User: What is the target, and where does the binder sit on it?

Reply: It is an (S)-ureidoglycine aminohydrolase cupin domain-containing protein from Pseudomonadota, or possibly one domain of it. The modelled site spans strands, neighbouring loops and a short helical stretch. The structures and binding effects discussed here are computed predictions, not measurements.

User: The binder is a nanobody, and both chains are numbered sequentially, without an antibody scheme.

Target: MSILTIVDFSAPAKESSEYMPKAEAVLAGDPLQMVHTHFASPCGQLAAGTWEGTCGQWAVNFTESEYCEILEGVSVIRDADGVAKTVRAGDRFLIPAGFKGTWEVVEPCRKVFVSVEFKG

Starting design: QVQLQESGGGLVQAGGSLRLSCAASGSISSIDYMGWYRQAPGKEREFVAAIFRNGVTYYRDSVKGRFTISRDNAKNTVYLQMNSLKPEDTAVYYCAAIELLPYGGYAYWGQGTQVTVSS

What does L101F in CDR3 do?

Reply: L101F is predicted to bind worse than the start, which remains the current lead. The binder's Leu101 only grazes the target's Asn61. The variant has no reliable pose, so the contacts do not explain the loss.

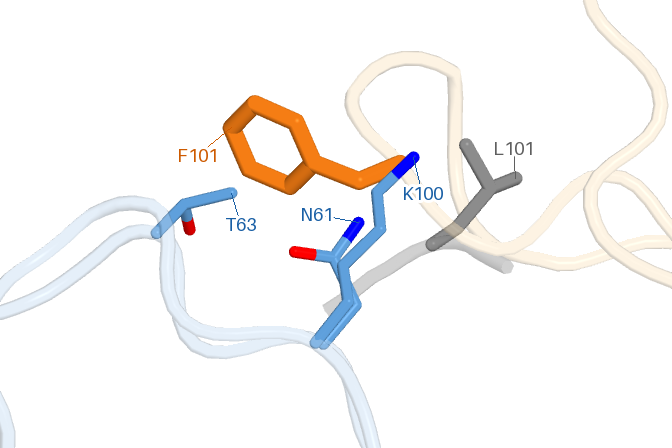
L101F overlaid on the earlier pose, with the old side chain gray, the new one orange, and target Asn61, Thr63 and Lys100 blue. These views use one predicted model apiece and draw its polar contacts as dashes; the discussion ignores those that don't recur across predictions.

User: What about I98R/L101N, both in CDR3?

Reply: The pair is expected to hurt. It replaces Ile98, which rests against target Glu24, along with Leu101. Arginine might seem a natural partner for glutamate, but no dependable pose supports that pairing, and the two substitutions' effects cannot be separated.

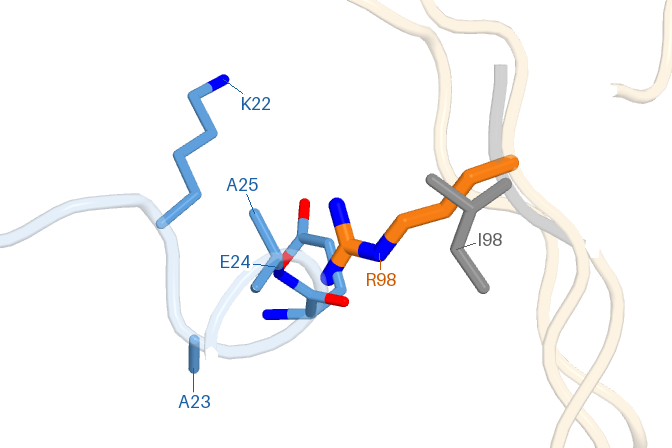
I98R overlaid on the earlier pose, near target Lys22, Ala23, Glu24 and Ala25.

User: How does D32E in CDR1 fare?

Reply: Predicted affinity is lower. The binder's Asp32 lies against target Lys100 and forms a salt bridge with it. Glutamate keeps the charge but adds a methylene, so reach may matter, although the variant's placement is uncertain.

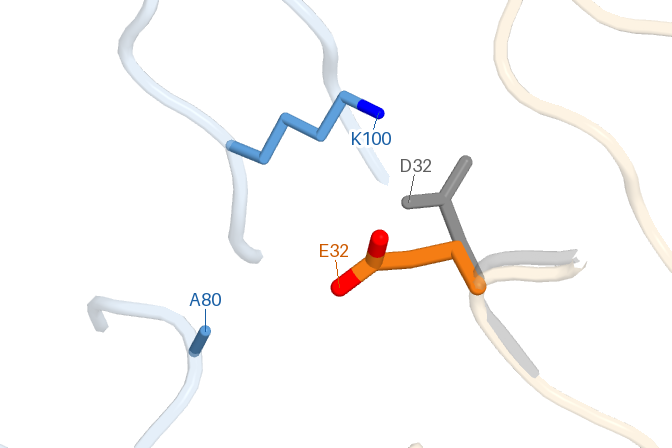
D32E overlaid on the earlier pose, near target Ala80 and Lys100.

User: And P102K in CDR3?

Reply: P102K is predicted to bind better and becomes the current lead. Proline contacts target Thr63. Lysine keeps that contact, lies against target Glu64, and forms salt bridges with both Glu64 and Glu117. A long, positive side chain appears to suit this acidic patch.

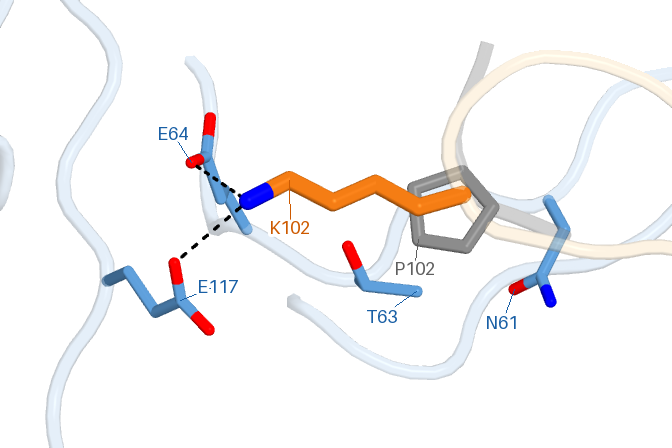
P102K with target Asn61, Thr63, Glu64 and Glu117.

User: What happens with G105P in the same loop?

Reply: Predicted affinity is much higher, and G105P joins P102K in the current lead. Glycine scarcely reaches target Lys22 and Glu24, whereas the proline ring packs against both, probably supplying surface that glycine lacks. The binder's Lys102 loses its packing and salt bridge with target Glu64, so those seem dispensable.

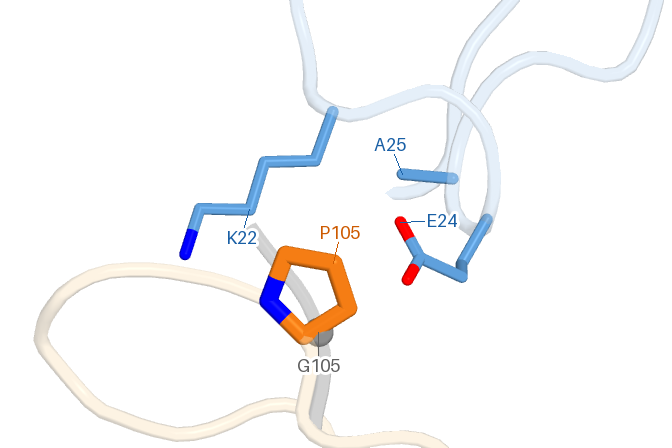
G105P with target Lys22, Glu24 and Ala25.

User: What does P105D do at that position?

Reply: It is expected to hurt, so proline stays. Aspartate contacts target Lys22, making a salt bridge and a backbone hydrogen bond. However, it gives up the packing on target Glu24 and puts a negative charge near that acid, which may outweigh the new bonds.

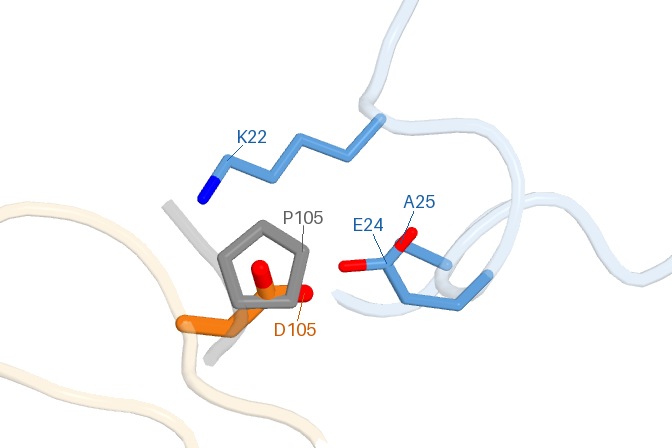
P105D with target Lys22, Glu24 and Ala25.

User: How about N54D/L100I, in CDR2 and CDR3?

Reply: This variant is predicted to bind far worse. In the current lead, Asn54 touches and hydrogen-bonds to target Asp81, while Leu100 sits against target Ala59 and Asn61, with a backbone hydrogen bond to the latter. Aspartate could repel Asp81, and isoleucine's branch near the backbone could fit poorly. With no trustworthy pose and both changed together, neither can be singled out.

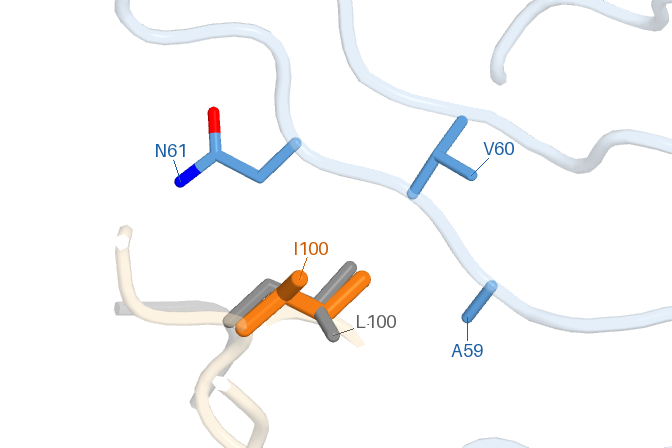
L100I with target Ala59, Val60 and Asn61.

User: What is the prediction for D32Y?

Reply: Predicted affinity is far lower. Tyrosine cannot reproduce the salt bridge from binder Asp32 to target Lys100, and its ring needs more room. Either could contribute, but the variant cannot be placed with confidence.

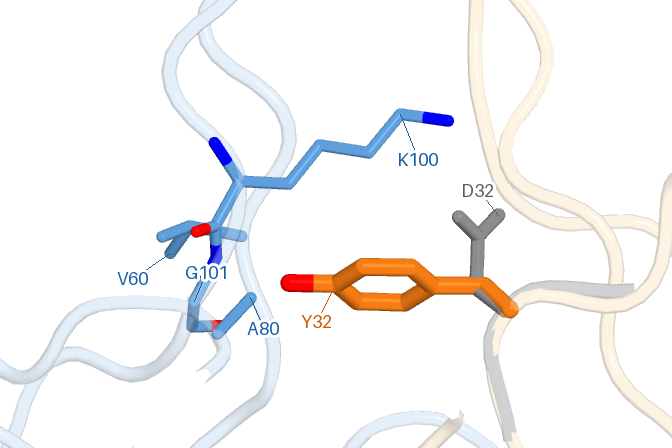
D32Y overlaid on the earlier pose, near target Val60, Ala80, Lys100 and Gly101.

User: And V56T in CDR2?

Reply: V56T is predicted to bind worse. Valine rests on target Asp81 and Gly82. The similarly shaped threonine keeps the Gly82 contact but trades packing on Asp81 for a hydrogen bond to its backbone. That bond may not repay the cost of taking a hydroxyl out of water.

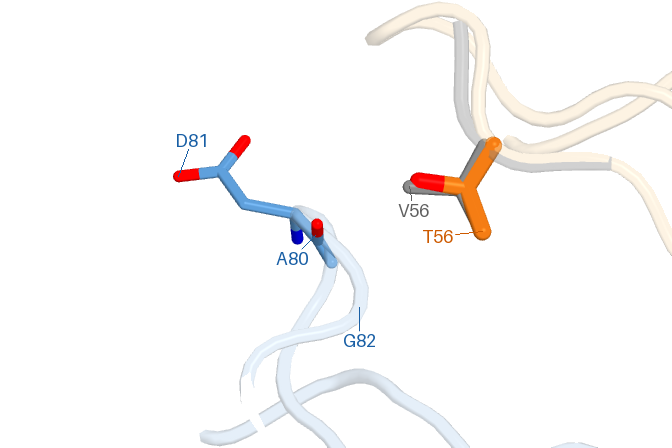
V56T with target Ala80, Asp81 and Gly82.

User: What does Y33R in CDR1 do?

Reply: It is expected to hurt badly. The binder's Tyr33 covers target Ala59 and hydrogen-bonds to the backbone of target Glu24. Arginine yields no convincing pose; a flexible, charged chain is plausibly a poor replacement for a ring over alanine's methyl group.

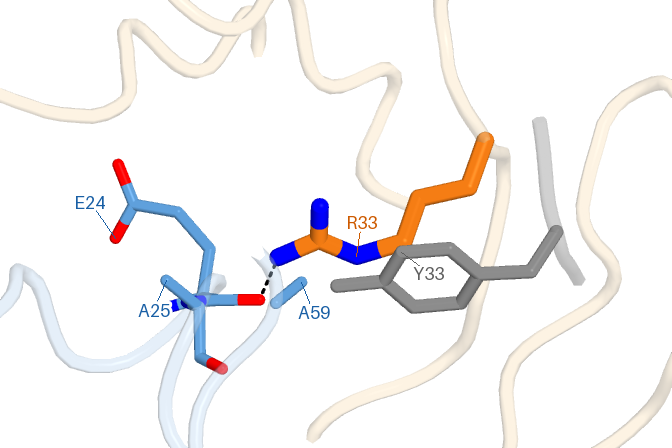
Y33R with target Glu24, Ala25 and Ala59.

User: How does L100W compare with the current lead?

Reply: It is predicted to bind much worse. Tryptophan still contacts target Ala59 and Asn61 and also reaches target Lys100 and Gly101, while binder Asn54 gains a hydrogen bond to the backbone of target Ala80. But leucine's backbone hydrogen bond to Asn61 disappears. The bulky ring may displace the loop, so touching more residues need not mean a better fit.

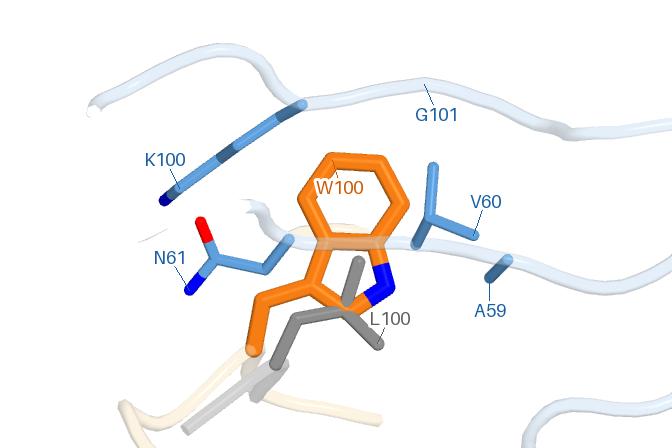
L100W with target Ala59, Val60, Asn61, Lys100 and Gly101.

User: What about F52K in CDR2?

Reply: Predicted affinity is much lower. The binder's Phe52 only brushes target Ala59, Ala80 and Thr102, which hardly explains so large an effect. Lysine might bring a charge into a sheltered space, but its pose is unresolved.

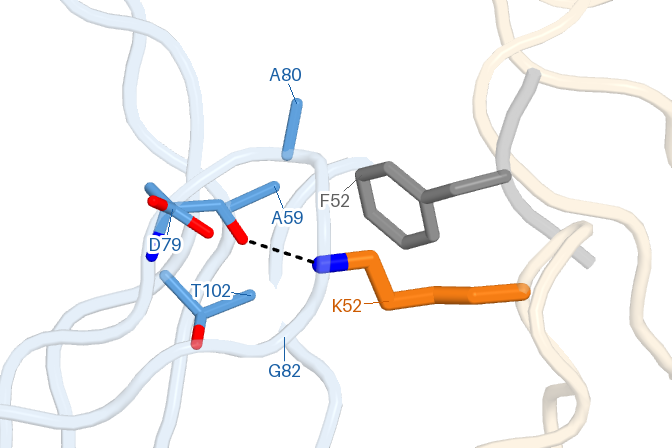
F52K with target Ala59, Asp79, Ala80, Gly82 and Thr102.

User: And L101M?

Reply: Predicted affinity is about the same, and the current lead keeps leucine. Both side chains make only glancing contact with target Asn61. Flexible methionine may be easier to accommodate here than the phenylalanine ring.

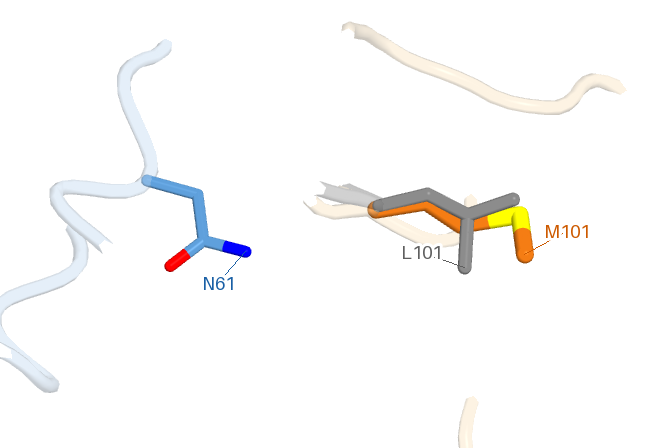
L101M with target Asn61.

User: What happens with Y33F/N54G, in CDR1 and CDR2?

Reply: The pair is expected to help, and both substitutions enter the current lead. Phe33 stays on target Ala59 but lacks the hydroxyl that bonds to the target's Glu24 backbone. Gly54 exchanges asparagine's contacts with target Asp81 for a backbone-to-backbone hydrogen bond with target Ala80.

Elsewhere, binder Phe52 settles onto target Ala59 and Thr102, while binder Ala107 leaves target Glu24. Glycine may let CDR2 approach more closely, but neither substitution can take the credit alone.

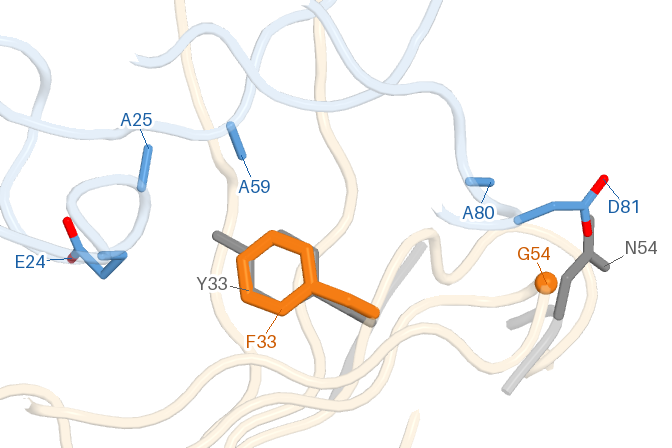
Y33F/N54G with target Glu24, Ala25, Ala59, Ala80 and Asp81.

User: How does P105L fare on that background?

Reply: It is predicted to bind about equally well, so proline is retained. Leucine contacts the same target residues, Lys22, Glu24 and Ala25, and binder Leu101 gains a backbone hydrogen bond to target Asn61. This suggests that nonpolar packing matters more at position 105 than proline's rigidity.

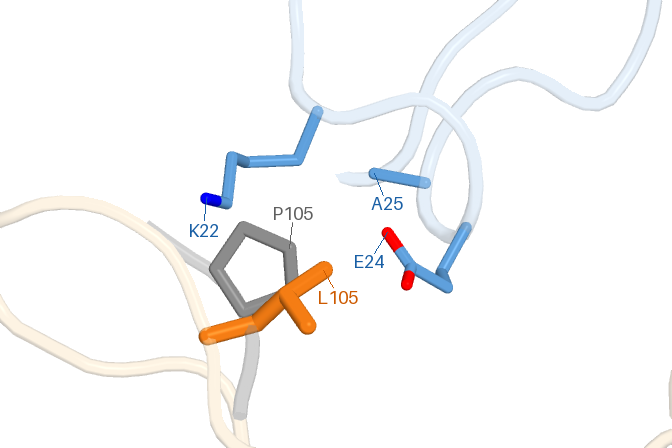
P105L with target Lys22, Glu24 and Ala25.

User: What does L100S do?

Reply: L100S is expected to hurt greatly. Serine is probably too small and polar to replace leucine against target Ala59 and Asn61, though no reliable pose shows this. Together with the tryptophan variant, it points to a need for a medium-sized hydrophobic side chain.

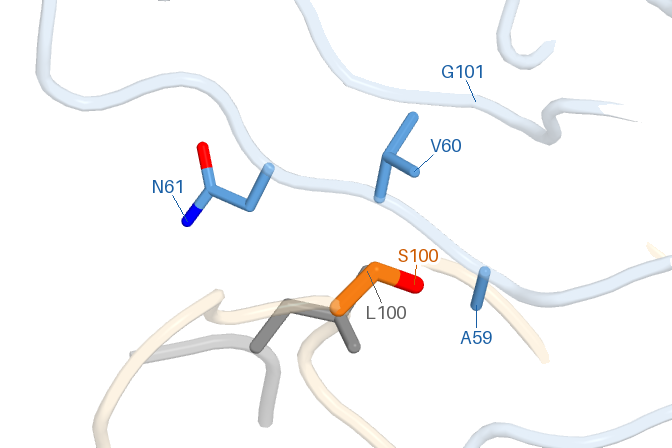
L100S with target Ala59, Val60, Asn61 and Gly101.

User: And D32G?

Reply: Predicted affinity is lower. Glycine loses the salt bridge to target Lys100 and holds no steady contact of its own. Target Glu24 also loses contact with binder Pro105 and regains it with binder Ala107. Alongside the glutamate and tyrosine variants, this suggests that both charge and size count at position 32.

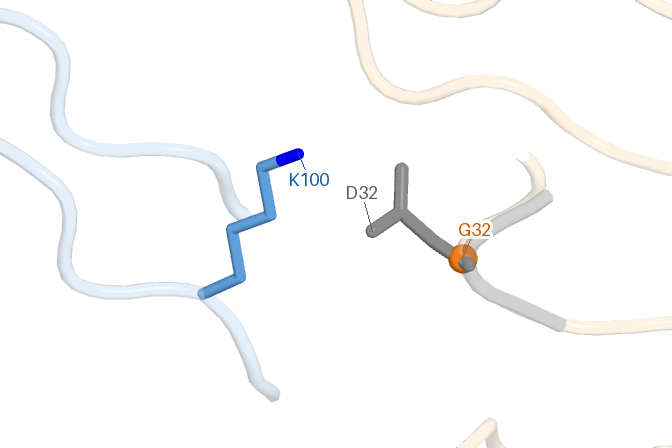
D32G with target Lys100.

User: What is the outcome of F52T?

Reply: The variant is predicted to bind worse. In the current lead, Phe52 spans target Leu27, Ala59 and Thr102. Threonine replaces that packing with a hydrogen bond to the backbone of target Ala80, and binder Tyr58 loses contact with target Arg78. The polar bond apparently cannot make up for the ring's broad surface.

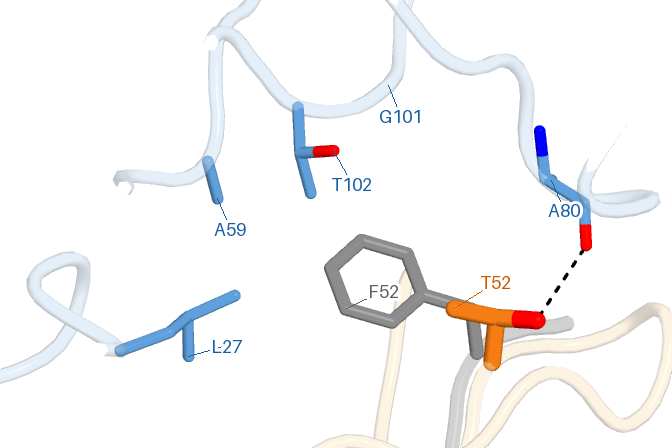
F52T with target Leu27, Ala59, Ala80, Gly101 and Thr102.

User: How about Y58S in CDR2?

Reply: Predicted affinity is far lower. The binder's Tyr58 lies across target Leu27, Gln57, Arg78 and Thr102, whereas serine only skims Leu27 and Gln57. Binder Phe52 also comes away from target Ala59, so the tyrosine may both cover the target and support its aromatic neighbour.

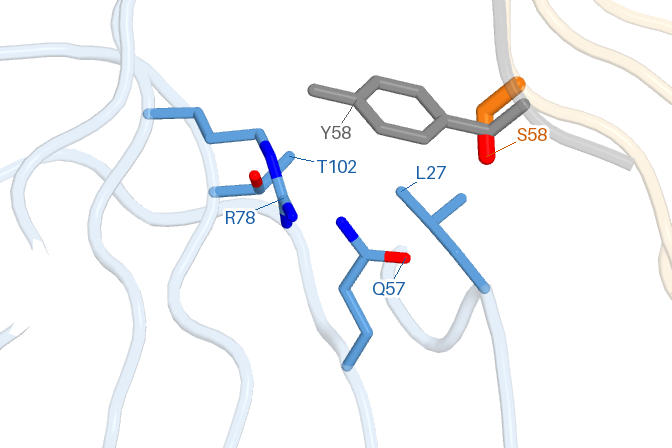
Y58S with target Leu27, Gln57, Arg78 and Thr102.

User: Which design is best overall?

Reply: The one carrying Y33F/N54G/P102K/G105P. It is predicted to bind far better than the start, and its interface is modelled with confidence.

Final design: QVQLQESGGGLVQAGGSLRLSCAASGSISSIDFMGWYRQAPGKEREFVAAIFRGGVTYYRDSVKGRFTISRDNAKNTVYLQMNSLKPEDTAVYYCAAIELLKYGPYAYWGQGTQVTVSS

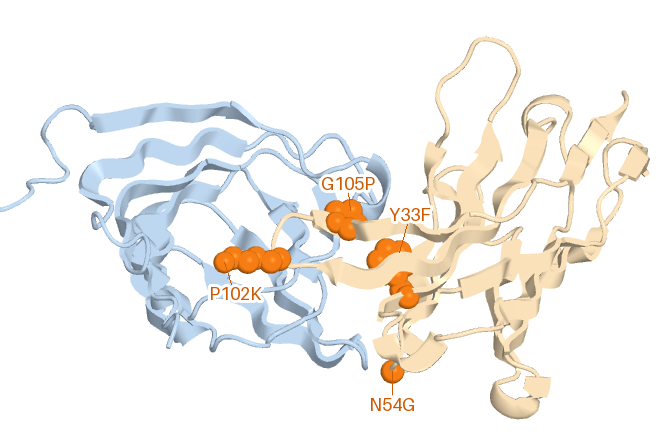
The whole final complex, with the target pale blue, the binder pale orange, and side chains that differ from the start as orange spheres.

User: What does this target want from a binder?

Reply: The predictions favor hydrophobic cover over target Leu27, Ala59 and Thr102, supplied by aromatic rings at binder positions 33, 52 and 58. They also favor leucine at binder position 100, with its backbone hydrogen bond to target Asn61. Proline or leucine at 105 suits the target surface around Lys22, Glu24 and Ala25. The binder's framework adds Tyr37 and Trp109 against target Glu24 and Phe47 against target Leu27, though no variant probes these.

Around that core, they favor a short acid at binder position 32 for target Lys100, lysine at 102 for target Glu117, and valine at 56. Glycine at 54 is favored in combination with phenylalanine at 33.

They argue against replacing the binder's central rings with charged or small polar residues, making Leu100 much larger or smaller, placing an acid beside target Glu24, and giving up packing for an isolated hydrogen bond.